# Mutating a minibinder against dodecin

A β-strand lying beside a helix, with mostly small side chains between them, poses an awkward chemical problem: a binder must cover modest nonpolar patches while satisfying backbone and side-chain polar groups nearby. Such a site on the flavoprotein dodecin was the target of an 81-residue helical minibinder.

Target sequence: MNTVSHVYKILEVVGSSTLSSDDAIRNAIATASVSVKNLNWYEVVEHRGHINDGEIGHFQVTVRIGFRLDDKE

Starting binder: SPPPLSLEEIKRRFAKVVEVLGLREQFDQISEEDFQRVLRRALGILEIPEGEVDEDNIASVLANMAGVFKALIAEKEAAAQ

Here is the predicted structure of the unmutated complex.
Amino acid sequence: MNTVSHVYKILEVVGSSTLSSDDAIRNAIATASVSVKNLNWYEVVEHRGHINDGEIGHFQVTVRIGFRLDDKE
Amino acid sequence: SPPPLSLEEIKRRFAKVVEVLGLREQFDQISEEDFQRVLRRALGILEIPEGEVDEDNIASVLANMAGVFKALIAEKEAAAQ
């Protein structure tokens, strides 16, 4: 049960988009994938948005992205 | 704390992000002025002072730059109609 366990690290990224909250998440994940291997999951911590003059200026999503650390020493 | 990243390094890393997003052609066509405007807008959204981009915050900076850049592309494509 526990011999195939992996160690994971979490990084927290804020994504932004004028299009949608889903696109903000895509931007965050795409960015993380450039420099971090083995991205496995994400969790939305917070959805929010910037309001300009009664309208949404942009969507902001804070995500925690879990990734597996390599087992090499 | 990690040392600040240079503008050149931020641009180099952003180029990789836009390639993942399929926007490399559009990125190759922007001016240096537009690139810096995208960066400053992203920093304003995140409330990060200029010159304080580092390894701890670069992922969020680049992710916000991607959103700003997509908006810039949409504006330029609409204007070309």

All structures and effects on binding were judgments from a structure prediction model, not measurements. Each variant was made from the best binder so far, the parent sequence, and compared with it.

1. The first variant put arginine in place of Ser60 and tyrosine in place of Ala63, on binder helix 4. Ser60 had hydrogen-bonded to the backbone of target Val14, and Ala63 had contacted target Ala28 and Thr31. The pair was predicted to weaken binding. No reliable binding mode emerged, perhaps because the larger side chains lacked room.

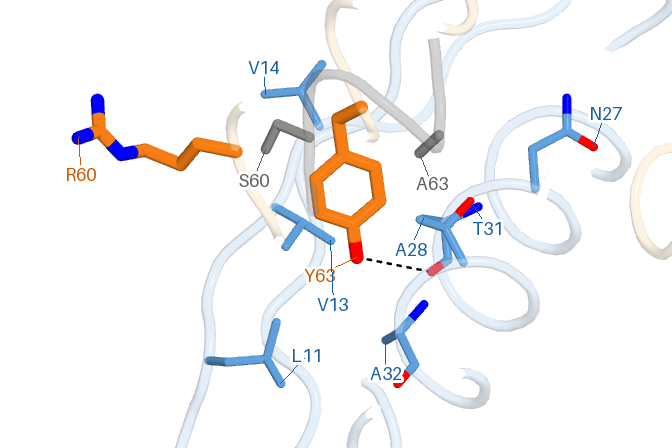
Arginine in place of Ser60 and tyrosine in place of Ala63 near target Val14, Ala28 and Thr31, with old side chains gray, new ones orange and target residues blue. In every panel, a dashed line is a polar contact in that particular model; the discussion ignores those that don't recur across predictions.

2. Phenylalanine went in place of Leu62 and proline in place of Ala66, which had rested against target Thr31 and Asn27, respectively. The variant came out behind in the prediction and could not be placed confidently. Proline may have disrupted helix 4, though it was not tested alone.

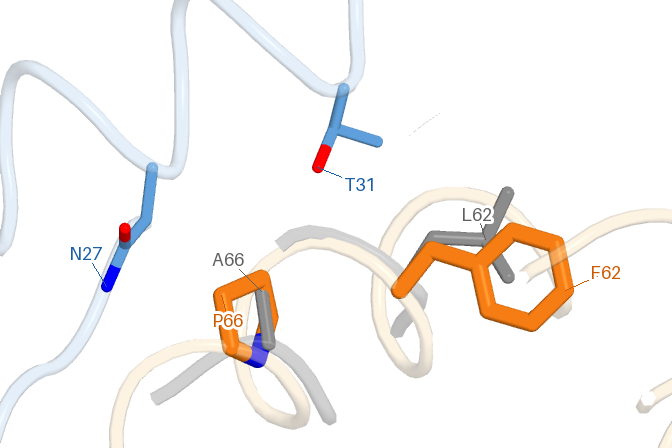
Phenylalanine in place of Leu62 and proline in place of Ala66, near target Asn27 and Thr31.

3. Next came methionine in place of Ala59 and valine in place of Asn64. Ala59 had grazed target Val13 and Thr31, while Asn64 had hydrogen-bonded to target Ser16 and the Val14 backbone. Predicted affinity rose, and both mutations were kept. Met59 reached target Val13 and Ala32, and Val64 lay against Ser16. Nonpolar packing apparently outweighed the lost hydrogen bonds.

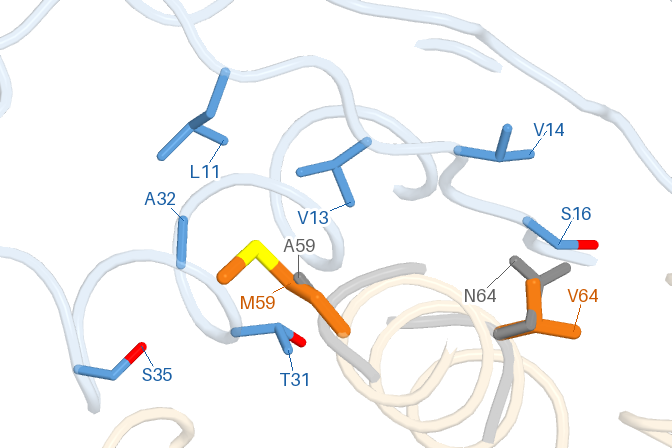
Methionine in place of Ala59 and valine in place of Asn64, near target Val13, Ser16 and Ala32.

4. This variant combined methionine in place of Ile45, alanine in place of Met59, asparagine in place of Ser60 and glutamine in place of Ala71. On the target, Ile45 had touched His58, Met59 both Val13 and Ala32, Ser60 the Val14 backbone, and Ala71 Thr18. The set was predicted to be deleterious. Three positions kept their partners, but Ala59 scarcely reached the target, making it the likeliest cause.

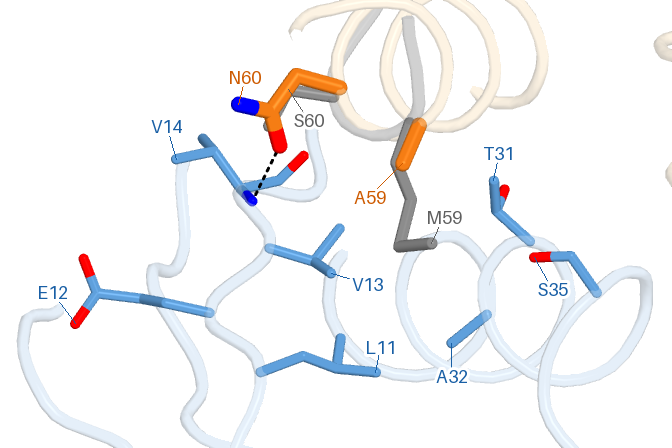
Alanine in place of Met59 and asparagine in place of Ser60, near target Val13, Val14 and Ala32.

5. On binder helix 1, phenylalanine went in place of Leu21, which had touched target Ala30. This was a far better predicted binder and became the parent sequence. Phe21 covered both Asn27 and Ala30 of the target, while several other contacts shifted. A broad, flat ring probably suited the shallow helix surface around that alanine.

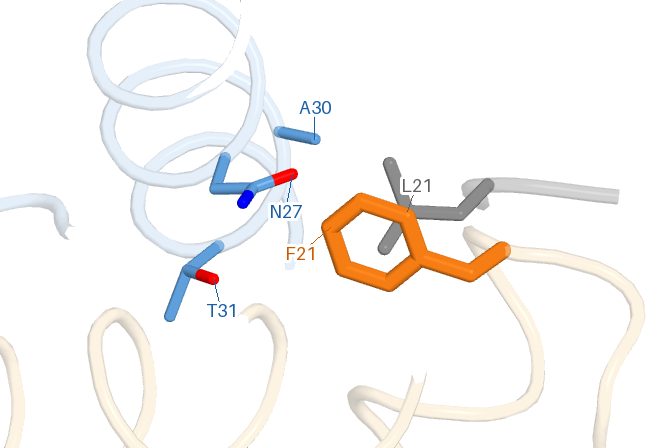
Phenylalanine in place of Leu21, near target Asn27, Ala30 and Thr31.

6. Methionine was tried in place of Phe21, the ring spanning target Asn27 and Ala30. Predicted affinity fell sharply. Met21 held only Ala30, suggesting that a flexible hydrophobic chain could not supply the ring's coverage.

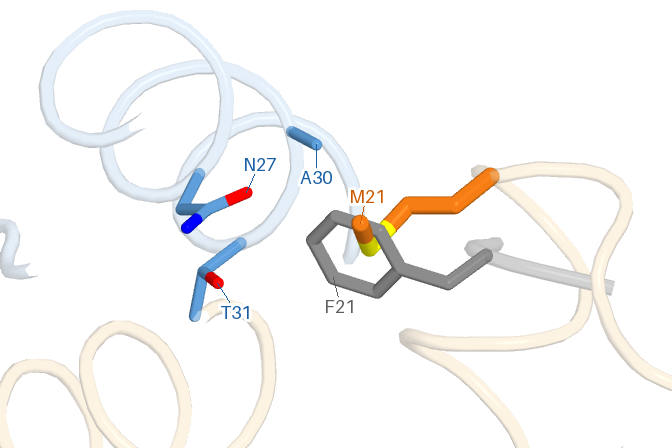
Methionine in place of Phe21, near target Asn27 and Ala30.

7. Asparagine in place of Phe21 came with aspartate in place of Glu47. The ring had covered target Asn27 and Ala30, and Glu47, in a binder loop, had formed a salt bridge with target Arg48. The variant came out far behind in the prediction. Asn21 only brushed Asn27 and the shorter Asp47 found no lasting partner, so either loss could have contributed.

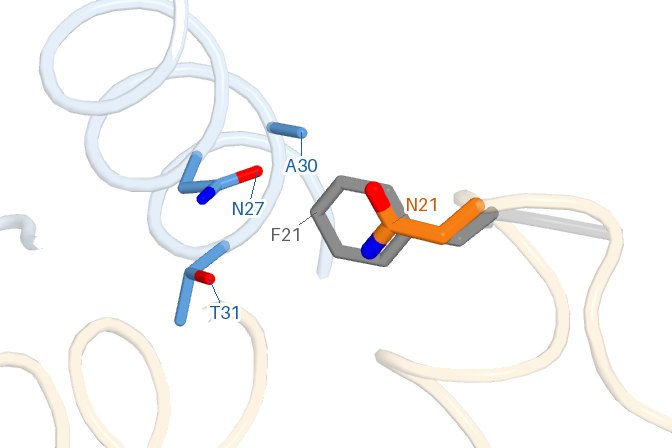
Asparagine in place of Phe21, near target Asn27 and Ala30.

8. Leucine went in place of Val17, which had leaned on target Thr31. The mutation was predicted to be strongly deleterious. Leu17 touched target Ala30, Thr31 and Val34, but binder Val20 lost its hold on Ala30 and Val34. The longer side chain may have propped helix 1 away from its preferred seat.

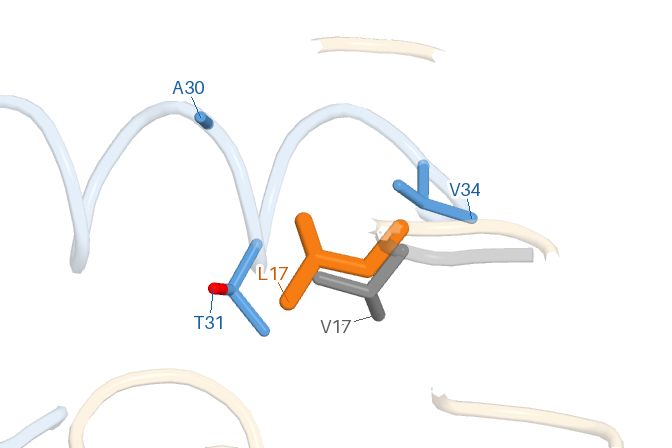
Leucine in place of Val17, near target Ala30, Thr31 and Val34.

9. This variant carried glutamine in place of Phe21, leucine in place of Met59, asparagine in place of Val64 and methionine in place of Ala66. On the target, Phe21 had covered Asn27 and Ala30, Met59 had met Val13 and Ala32, Val64 had lain along Val14 to Ser16, and Ala66 had grazed Thr31. It was a much poorer predicted binder, with no dependable complex. Disturbing three packing positions together probably cost too much.

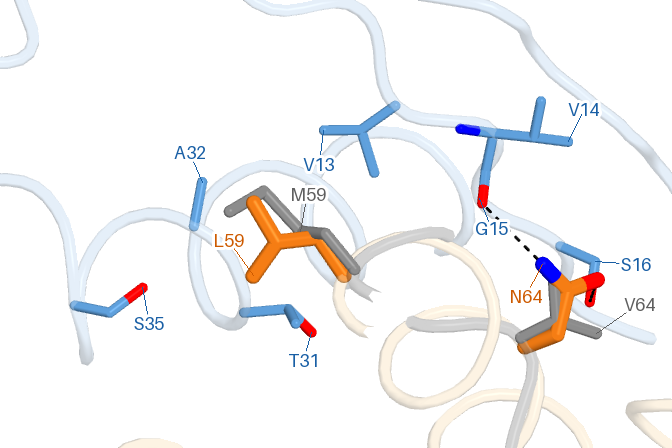
Leucine in place of Met59 and asparagine in place of Val64, near target Val13, Ser16 and Ala32.

10. Glutamate went in place of Lys16, which had skimmed target Val34, and leucine in place of Phe21, the partner of target Asn27 and Ala30. The pair was predicted to weaken binding greatly. Glu16 settled against Val34, but Leu21 reached only Ala30. Given variant 5, losing the ring was the probable cause.

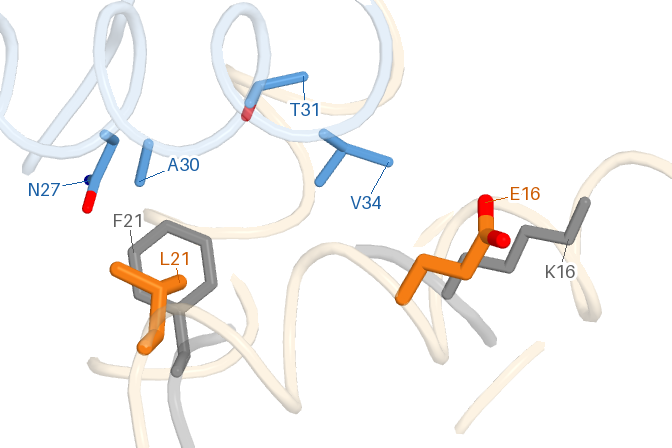
Glutamate in place of Lys16 and leucine in place of Phe21, near target Asn27, Ala30 and Val34.

11. Here the mutations were proline in place of Val18, alanine in place of Val20, asparagine in place of Asp54 and alanine in place of Val68. Only Val20 had steadily touched the target, at Ala30 and Val34. The variant came out ahead in the prediction, and all four were carried forward. Ala20 made only glancing contact and the other three none that lasted, but binder Met59 gained target Thr31 and binder Ala63 gained target Ala28. The binder may have reseated, though the contacts did not reveal which mutation was responsible.

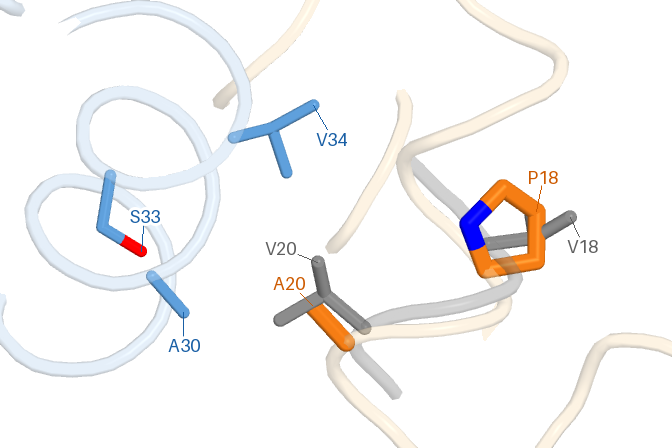
Proline in place of Val18 and alanine in place of Val20, with target Ala30, Ser33 and Val34.

12. Helix 4 received threonine in place of Ser60, asparagine in place of Ala63, tyrosine in place of Ala66 and histidine in place of Lys70. On the target, Ser60 had bonded to the Val14 backbone, Ala63 had sat against Ala28 and Thr31, Ala66 had grazed Thr31, and Lys70 had engaged Asp23 and Asn27. Predicted affinity fell steeply, and the binder's placement became uncertain. Crowding and a lost charge pair were both plausible causes.

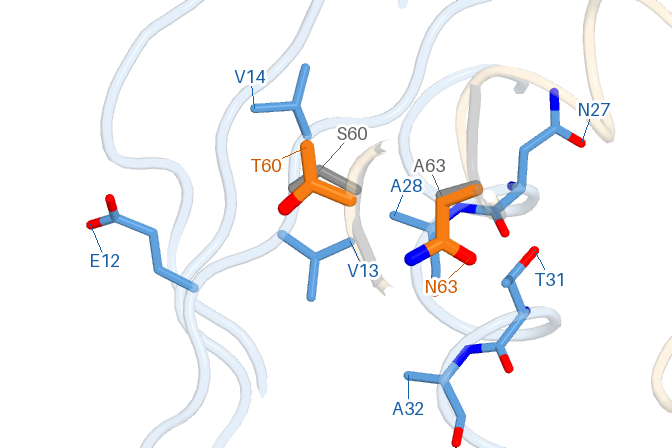
Threonine in place of Ser60 and asparagine in place of Ala63, overlaid on the parent's pose near target Val14, Ala28 and Thr31.

13. Threonine alone went in place of Ala63, whose methyl group had nestled against target Ala28 and Thr31. This was predicted to be highly deleterious. Thr63 added contact with target Val13 and a hydrogen bond to the Val14 backbone, but binder Ser60 lost its own bond there. The branched side chain seemingly made its contacts at its neighbor's expense.

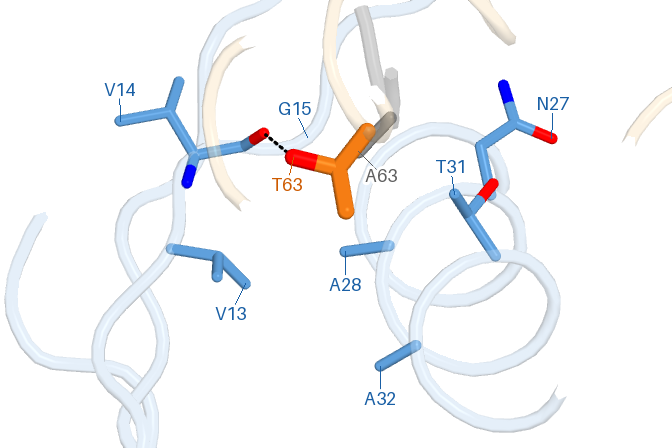
Threonine in place of Ala63, near target Val13, Val14, Ala28 and Thr31.

14. Tyrosine was put in place of Lys70, which had formed a salt bridge with target Asp23 and a hydrogen bond to target Asn27. The variant came out far behind in the prediction, without a convincing docked arrangement. Presumably a neutral ring could not replace the flexible, positively charged side chain.

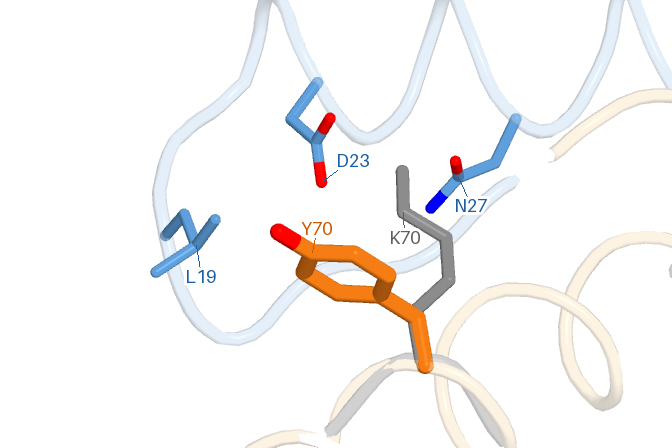
Tyrosine in place of Lys70, overlaid on the parent's pose near target Asp23 and Asn27.

15. Glutamine in place of Phe21 was paired with asparagine in place of Val64. The ring had covered target Asn27 and Ala30, and the valine target Val14 to Ser16. The result was a far poorer predicted binder with no well-defined position on the target. The polar amides probably could not replace the nonpolar packing, although their effects were not separated.

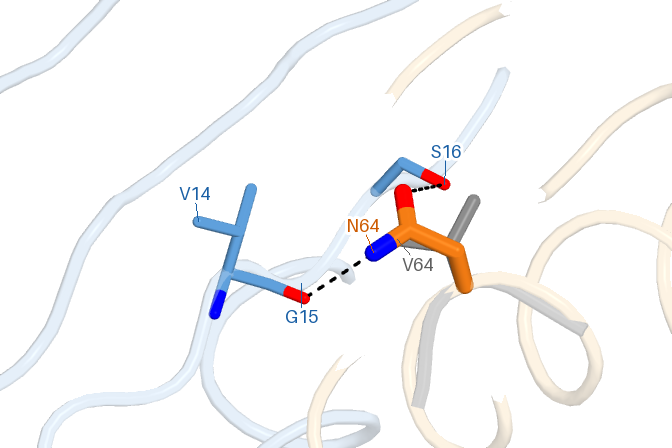
Asparagine in place of Val64, near target Val14, Gly15 and Ser16.

16. Valine went in place of Ala20, which had lightly touched target Ala30 and Val34. The mutation was predicted to weaken binding severely, and no trustworthy complex resulted. Earlier parent sequences had accommodated valine here, so the preference for alanine probably depended on the other mutations of variant 11.

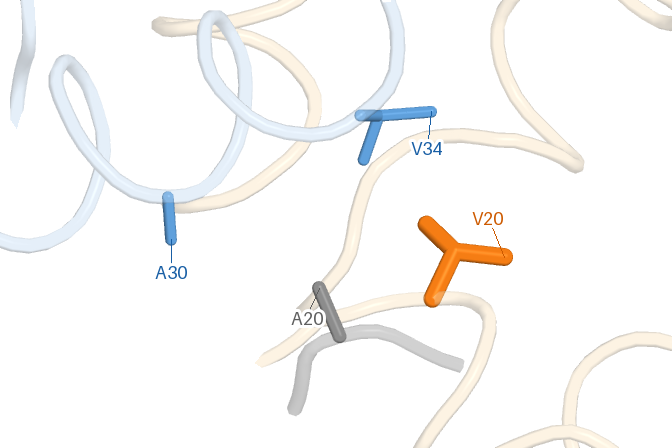
Valine in place of Ala20, overlaid on the parent's pose near target Ala30 and Val34.

The best design was variant 11, a far better predicted binder than the start, with a confidently modelled interface. It had acquired Pro18, Ala20, Phe21, Asn54, Met59, Val64 and Ala68.

Final binder: SPPPLSLEEIKRRFAKVPEAFGLREQFDQISEEDFQRVLRRALGILEIPEGEVNEDNIMSVLAVMAGAFKALIAEKEAAAQ

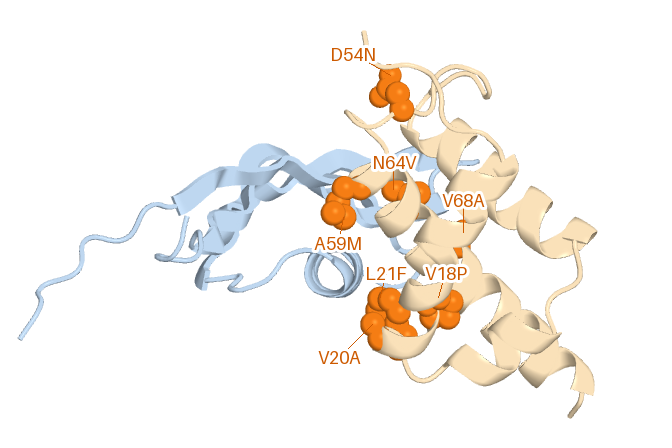
The final complex, with the target pale blue, the binder pale orange and side chains that differ from the start as orange spheres.

Against this target, the predictions favored an aromatic ring at binder position 21, over target Asn27 and Ala30, where leucine and methionine both did much worse. They also favored methionine at 59, bridging target Val13 and Ala32, with valine at 64 along target Val14 to Ser16, although neither was tested alone. The modelled polar anchors were binder Ser60, on the target's Val14 backbone, and the positively charged binder Lys70, beside target Asp23 and Asn27. Binder Ile45 and Leu46 added packing against target His58 and Val14.

Elsewhere the predictions favored compact binder side chains: valine at 17, alanine at 63 and, in the final background, alanine at 20. They argued against removing the ring or the lysine, and against enlarging these compact residues, even where a bigger side chain touched more of the target.